The starting design was a 119-residue nanobody modelled against a DUF6123 family protein from Bacillaceae, with all three CDRs resting on a largely helical surface. Residues are numbered sequentially along each chain, not by an antibody scheme.

Target: MHIDSTGNYIEFLSSKGIHLTENHIAFIYFGKKYTDSEEEVVNVAIETTLKVQVKFEGSYYIALLEAMKQAGVENYFEAKRFVQKNRIVPKTLHREKQPQNSI

Starting nanobody: QVQLQESGGGLVQSGGSLRLSCAASRNSFVFSEMGWYRQAPGNQRELVASIKFLGAANYVDSVKGRFTISRDIAENTVYLQMNSLNPEDTAVYYCKGSAWEGPVKVDYWGKGTQVTVSS

Backbone model:
Amino acid sequence: MHIDSTGNYIEFLSSKGIHLTENHIAFIYFGKKYTDSEEEVVNVAIETTLKVQVKFEGSYYIALLEAMKQAGVENYFEAKRFVQKNRIVPKTLHREKQPQNSI
Amino acid sequence: QVQLQESGGGLVQSGGSLRLSCAASRNSFVFSEMGWYRQAPGNQRELVASIKFLGAANYVDSVKGRFTISRDIAENTVYLQMNSLNPEDTAVYYCKGSAWEGPVKVDYWGKGTQVTVSS
């Protein structure tokens, strides 16, 4: 079972200690509208961005949404399969890519 | 701010091969599209090849079958494999990336790398 709503997914992340800023949330919905993406697809894009970048990186998020839209991805399972097919892997747990404020 | 840095240019004989690389200064910054352009003296800069994030490559007809563009998303790097080079391929090759900065799409250019193909 997966979370269908983007709003509920953002609250779920908060409950796990992942707090997106107001600017991140605004950009999430900008990208959704720009690509005309379903909420389930948006949620996979958020999840993947956090896993790969260790933080919310808007450029990755929207690039991934664009790629999924071009591939005709319309739901959660298609989005997960797209990520797996393109061999998108999380960054290693070690990198201090979460810098002070240098990135 | 992200910066693009090309490498791999040089002098090569006709029929030879070169591989160009272009790395972004930050691995977490992602371009929706990256590409290679070239400019010979006296000419306008022209597209050679482009590739979208997790998407298809596009090539100008004169390089189809000889050049291959690819990306390494994890290393935030784009490559151009150039085979069967001829003197007409001589130019400065520029890396370009297009990325979102908020709701605005911005283009970034590298400084260029010289490719010279001798007879």

In CDR1, Val30 lay against target Ser59 and Tyr60, with a backbone hydrogen bond to the serine. In CDR2, Phe53 rested on target Tyr60, Ala63 and Leu64, and Leu54 on target Ala67, Phe82, Asn86 and Ile88. In CDR3, Trp100 covered target Phe30, Tyr34 and Ile62, while Pro103 also met target Phe30.

All structures and outcomes here came from computational prediction, and none was measured in an experiment. Each design was built on and compared with the baseline, the best design up to that point, and its mutations were carried forward only if it improved on that baseline.

Design 1 combined V30P and K105L, replacing the valine at target Ser59 and Tyr60 and a CDR3 lysine that grazed target Glu66. The pair was computed to be unfavorable, and no reliable binding mode emerged. Proline may have disturbed the backbone bond to the serine, while leucine removed a positive charge near the glutamate.

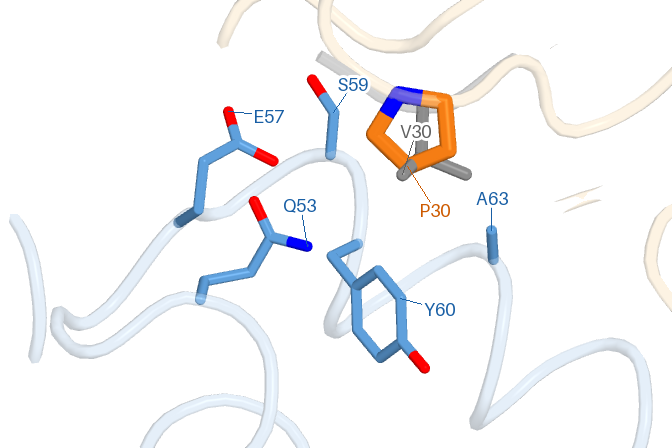
V30P beside target Ser59 and Tyr60, with the old side chain gray, the new one orange and target residues blue. The close-ups each come from a single predicted structure, whose polar contacts are dashed; the description keeps to bonds found in a majority of the models.

Design 2 carried S28F, V30F, S32T and L54F. The serines lightly touched the target, Ser28 around Glu57 and Ser32 at Ala63 and Glu66, whereas Val30 and Leu54 held the contacts described above. The predicted loss was large, and the complex could not be modelled with confidence. Three new aromatic rings may have crowded the interface.

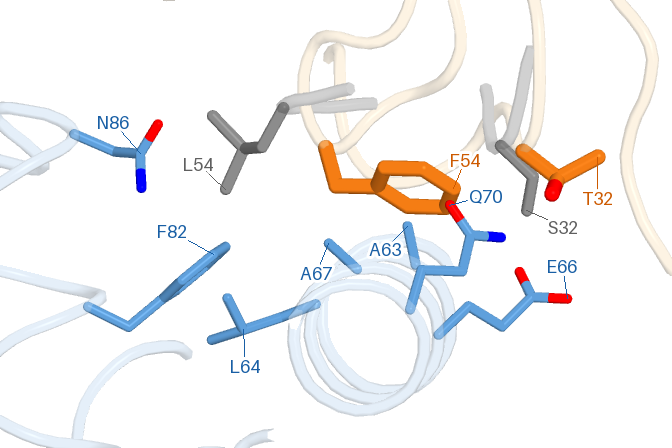
L54F and S32T overlaid on the earlier pose, near target Glu66, Ala67 and Phe82.

Design 3 made the single mutation P103L, where proline met target Phe30. The calculation was essentially indifferent. In a shifted pose, leucine reached both target Phe27 and Phe30, so the added hydrophobic contact brought no net advantage.

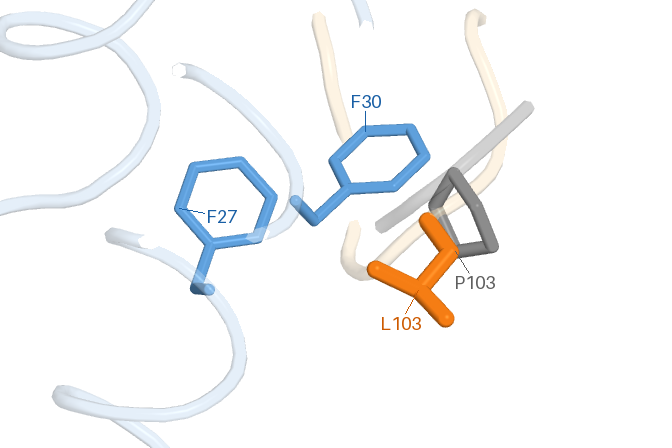
P103L with target Phe27 and Phe30.

Design 4 introduced V30T at the valine lying against target Ser59 and Tyr60. It was favored by the calculation and became the baseline. Threonine kept both contacts and the backbone hydrogen bond. It has valine's branched shape with a hydroxyl in place of one methyl, which may suit these polar neighbors, although its contacts did not themselves explain the gain.

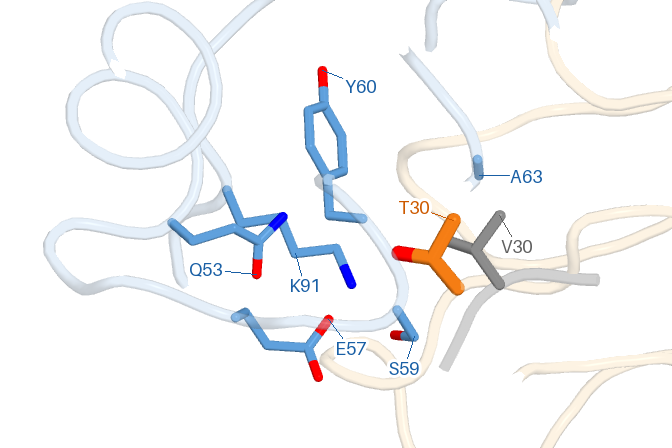
V30T among target Glu57, Ser59, Tyr60 and Ala63.

Design 5 combined N27Q, S28R, G55A and G102F. Asn27 had a backbone hydrogen bond to target Lys91, while Ser28, Gly55 and Gly102 only brushed the target, around Glu57, Gln100 and Phe27 respectively. The set was strongly disfavored, leaving the binder's placement uncertain. Every mutation added bulk, and losing two glycines may have restricted the loops.

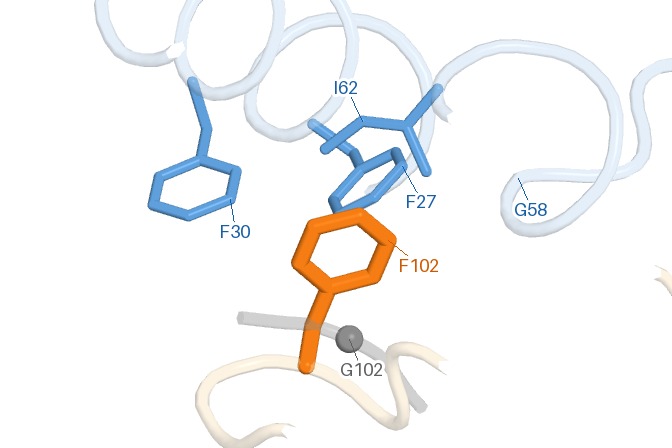
G102F overlaid on the earlier pose, near target Phe27, Phe30 and Ile62.

Design 6 comprised S28G, K52P, L54P and G102Y. Besides the lightly engaged Ser28 and Gly102, it replaced Lys52 and Leu54, both hydrogen-bonded through the backbone to target Gln100, with the leucine also against target Phe82 and Asn86. A predicted loss followed. The pose shifted, with Tyr102 on target Phe27 and Phe30 and Pro54 on target Ala67, Phe82 and Asn86, but Pro52 had no stable contact. Both bonds to the glutamine were gone, plausibly because prolines stiffen a loop and lack an amide hydrogen.

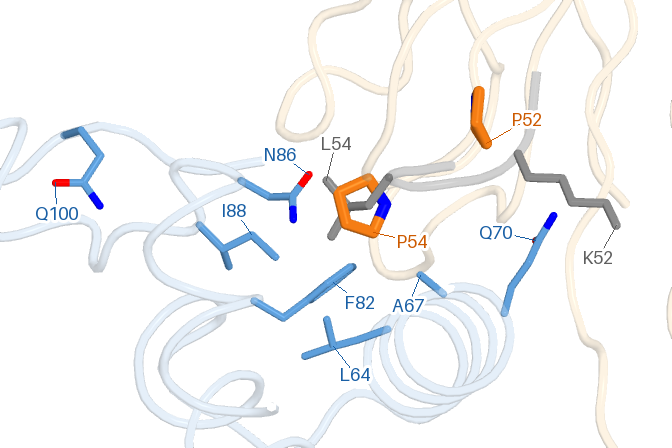
L54P and K52P with target Ala67, Phe82, Asn86 and Gln100.

Design 7 paired S32H with G102D. Ser32 was hydrogen-bonded to target Glu66, and Gly102 skimmed target Phe27. The calculation disfavored the pair. His32 kept the bond and met target Ala63, Asp102 remained marginal, and Leu54 gained target Ala67 as the pose shifted. However, Lys105 lost its salt bridge to target Glu66, which may have outweighed the additions.

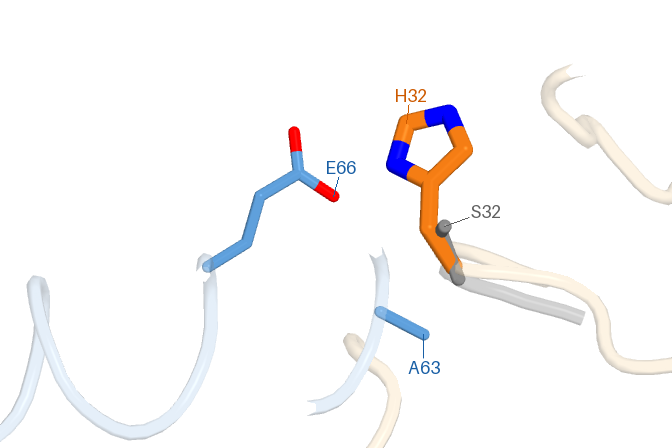
S32H with target Ala63 and Glu66.

Design 8 carried F29I, T30G, L54M and G55Y. Phe29 and Gly55 were peripheral, near target Ser59 and Gln100, while Thr30 sat on target Ser59 and Tyr60, and Leu54 on target Phe82 and Asn86. It was computed to be highly unfavorable, with no dependable pose. Removing the side chain at position 30 while reshaping CDR2 probably disturbed two contact patches at once.

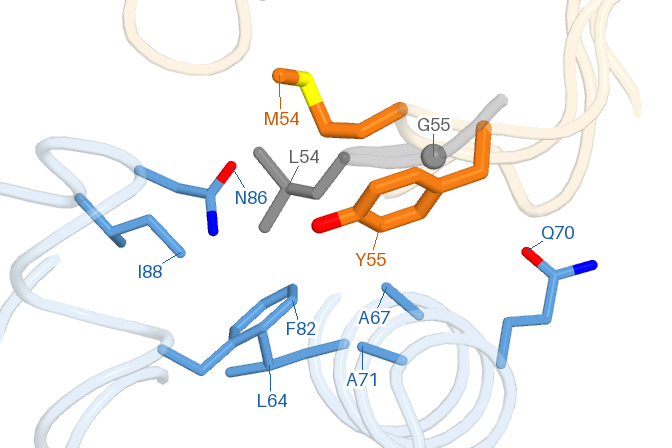
L54M and G55Y near target Ala67, Gln70, Phe82 and Asn86.

Design 9 combined N27G, S28L, L54R and G55S, altering the asparagine bonded to target Lys91, the leucine on target Phe82 and Asn86, and their lightly engaged neighbors. The result was a large predicted loss, and the model did not settle on a credible complex. Arginine would place a charge on a mostly nonpolar patch, though its share of the loss was not isolated.

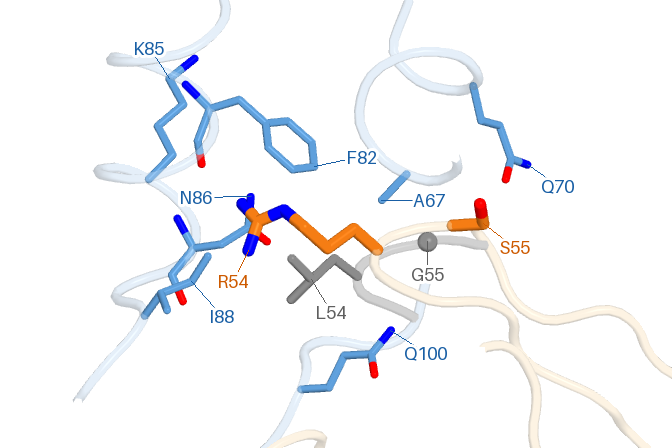
L54R and G55S overlaid on the earlier pose, near target Phe82, Lys85 and Asn86.

Design 10 rewrote CDR2 with K52R, F53L, L54E and G55R. This stretch had covered target Tyr60, Ala63, Leu64, Phe82 and Asn86 and bonded to target Gln100. The mutations were computed to be unfavorable. The nanobody adopted a different pose, with Leu53 on target Asn8, Glu54 just reaching target Ser15 and neither arginine stably engaged. The heavily charged loop apparently no longer matched its original hydrophobic site.

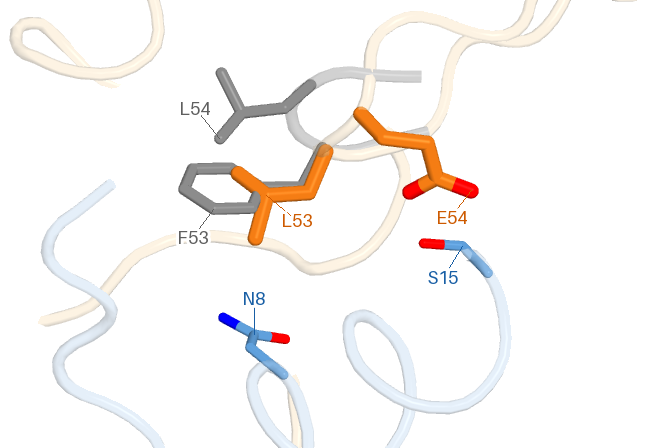
L54E and F53L, with the old binder overlaid on the new pose, near target Asn8 and Ser15.

Design 11 paired T30N, at target Ser59 and Tyr60, with P103A, at target Phe30. The calculation strongly disfavored it and gave no trustworthy arrangement. Asparagine is polar but lacks the β-branch shared by valine and threonine, so shape may matter at position 30. The smaller alanine could also have contributed.

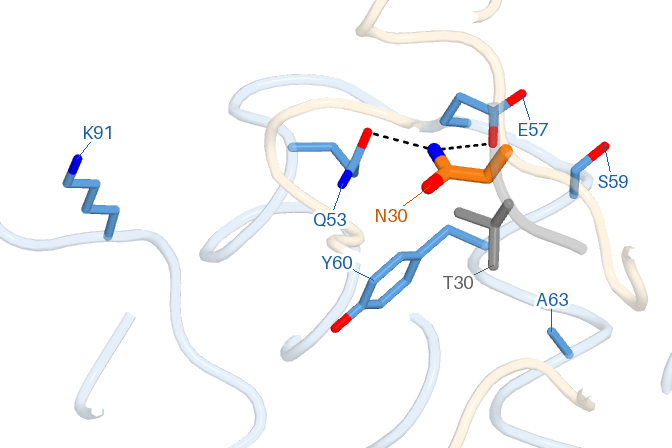
T30N with target Glu57, Ser59 and Tyr60.

Design 12 changed only one residue, F53Y, whose ring rested on target Tyr60, Ala63 and Leu64. The predicted loss was large, and the binding mode became uncertain. Since the only addition was a hydroxyl, the site probably had neither room nor a polar partner for it.

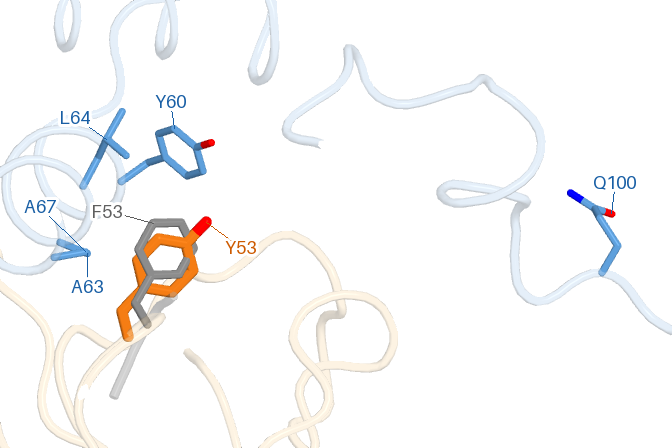
F53Y with target Tyr60, Ala63, Leu64 and Ala67.

Design 13 placed F53L at the same contact with target Tyr60, Ala63 and Leu64. This was computed to be strongly unfavorable, again without a reliable pose. Hydrophobicity alone was evidently insufficient. Together with the tyrosine result, this suggested a site fitted to a flat, unsubstituted ring.

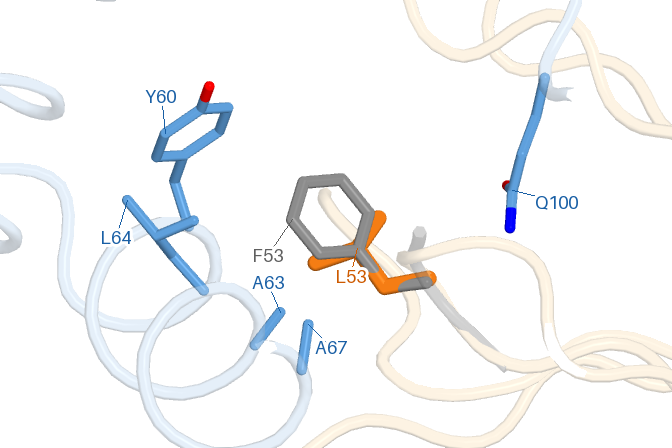
F53L overlaid on the earlier pose, near target Tyr60, Ala63 and Leu64.

Design 14 comprised N27K, S28T, T30L and F53I. Asn27 was bonded to target Lys91, Ser28 lay loosely nearby, and Thr30 and Phe53 both contacted target Tyr60. It was heavily disfavored, and the partners could not be docked convincingly. Loss of the ring at position 53 could have sufficed, given design 13, and Lys27 may also have been repelled by the target lysine.

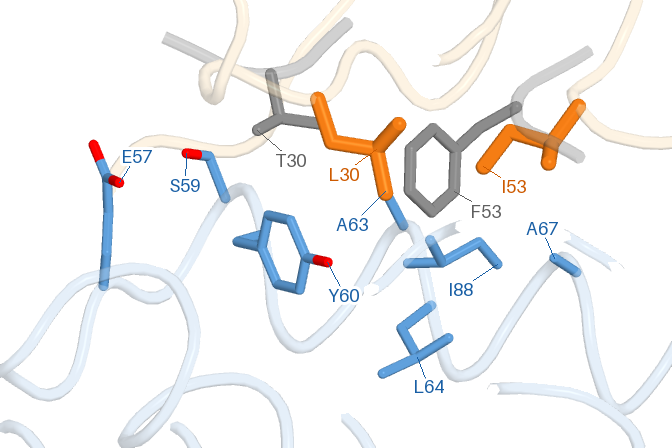
T30L and F53I with target Ser59, Tyr60, Ala63 and Leu64.

Design 15 paired S28A with I51V. Ser28 brushed target Gln53, Glu57, Ser59 and Lys91, and Ile51 lay against target Gln100 and Ser102. The computed outcome was neutral. The pose shifted and neither new residue held a stable contact, suggesting that the original contacts were dispensable.

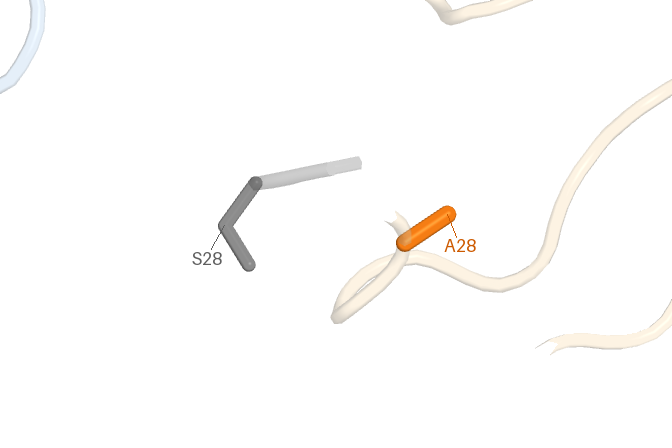
S28A, with the old binder overlaid on the new pose and no target residue close enough to draw.

Design 16 combined F29V and I51T, replacing a phenylalanine that grazed target Ser59 and the isoleucine at target Gln100 and Ser102. It gave a predicted gain and became the baseline. Val29 still only grazed the serine, and Thr51 had no lasting contact. The contacts did not explain the gain, although smaller side chains may have let the loops settle into the shifted pose that was modelled.

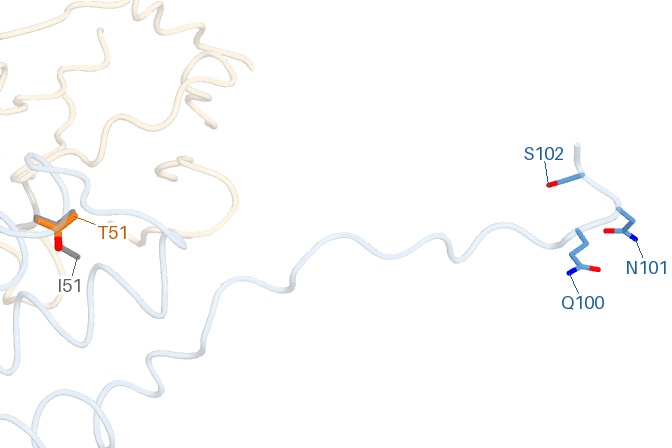
I51T near target Gln100, Asn101 and Ser102.

Design 17 introduced L54Y alone, where leucine now sat among target Phe82, Asn86 and Ile88. The calculation disfavored it by a wide margin and found no secure placement. A large, rigid ring probably could not fit the space that leucine filled, consistent with the loss in design 2, which included phenylalanine here.

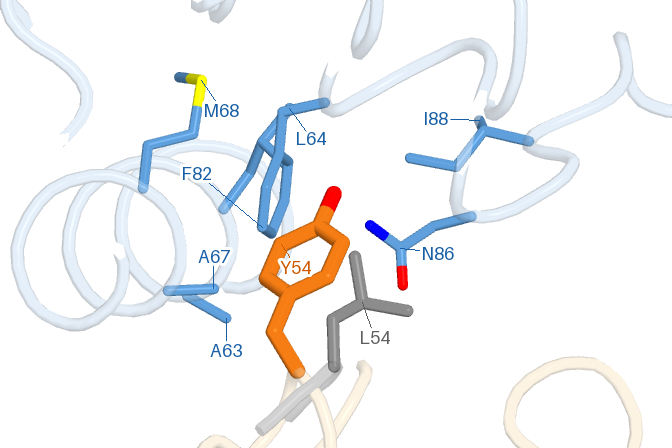
L54Y overlaid on the earlier pose, near target Ala67, Phe82, Asn86 and Ile88.

Design 18 carried V29T, T51Q, K52R and W100F. Val29 and Lys52 lightly touched target Ser59 and Gln70 respectively, and Thr51 was unengaged. Trp100 covered target Phe30, Tyr34 and Ile62 and was hydrogen-bonded to target Glu66. The set was computed to be favorable and became the baseline. Phe100 kept the three hydrophobic contacts without the bond, Arg52 lay fully against target Gln70, and Thr29 and Gln51 engaged no more than their predecessors. The arginine's reach or the smaller ring's fit may have helped, but no mutation was tested separately.

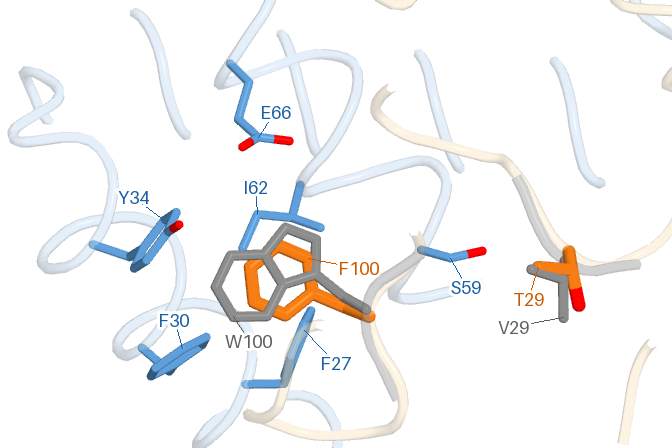
W100F and V29T with target Phe30, Tyr34, Ser59, Ile62 and Glu66.

Design 19 made the mutation P103V at the proline contacting target Phe30. The prediction was essentially unchanged. Like leucine earlier, valine added target Phe27 without benefit, suggesting that this position tolerated several medium-sized nonpolar residues.

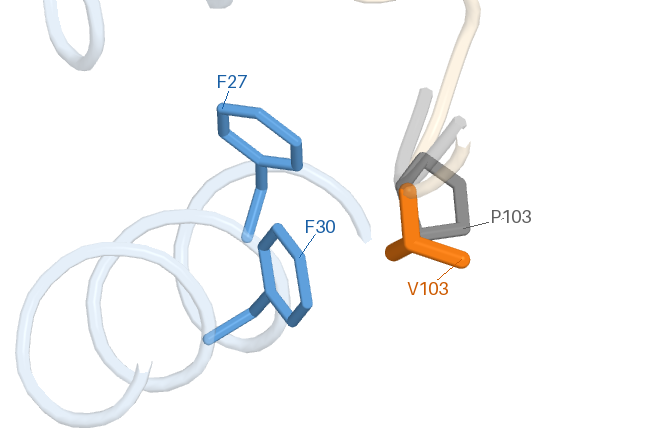
P103V with target Phe27 and Phe30.

The best design overall was design 18, which differed from the start by F29T, V30T, I51Q, K52R and W100F. It was computed to be far more favorable than the starting nanobody, and its interface was predicted with confidence.

Final nanobody: QVQLQESGGGLVQSGGSLRLSCAASRNSTTFSEMGWYRQAPGNQRELVASQRFLGAANYVDSVKGRFTISRDIAENTVYLQMNSLNPEDTAVYYCKGSAFEGPVKVDYWGKGTQVTVSS

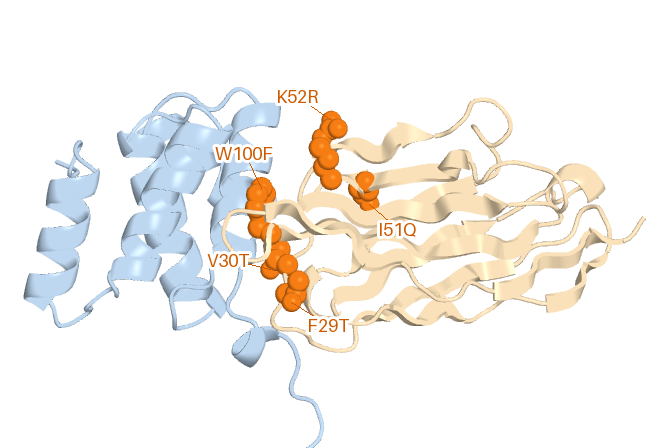
The final complex, with the target pale blue, the binder pale orange and side chains that differ from the start as orange spheres.

The predictions favored a binder that spread closely fitted hydrophobic side chains across this target's helices: phenylalanine at position 53 on target Tyr60, Ala63 and Leu64, leucine at 54 among target Phe82, Asn86 and Ile88, and an aromatic ring at 100 over target Phe30, Tyr34 and Ile62. At position 30 they favored a small β-branched residue against target Ser59 and Tyr60, with threonine preferred to valine. Polar contacts completed the modelled interface, with Asn27 bonded to target Lys91, Arg52 against target Gln70, and Ser32 and Lys105 both engaging target Glu66. Positions 29 and 51 accepted polar residues, and position 103 accepted proline, leucine or valine.

The clearest substitutions to avoid were tyrosine or leucine at 53 and tyrosine at 54, each a large predicted loss on its own. On weaker evidence from combined mutations, the predictions also disfavored proline at 52, proline or charge at 54, residues other than valine or threonine at 30, and replacement of the glycines at 55 and 102.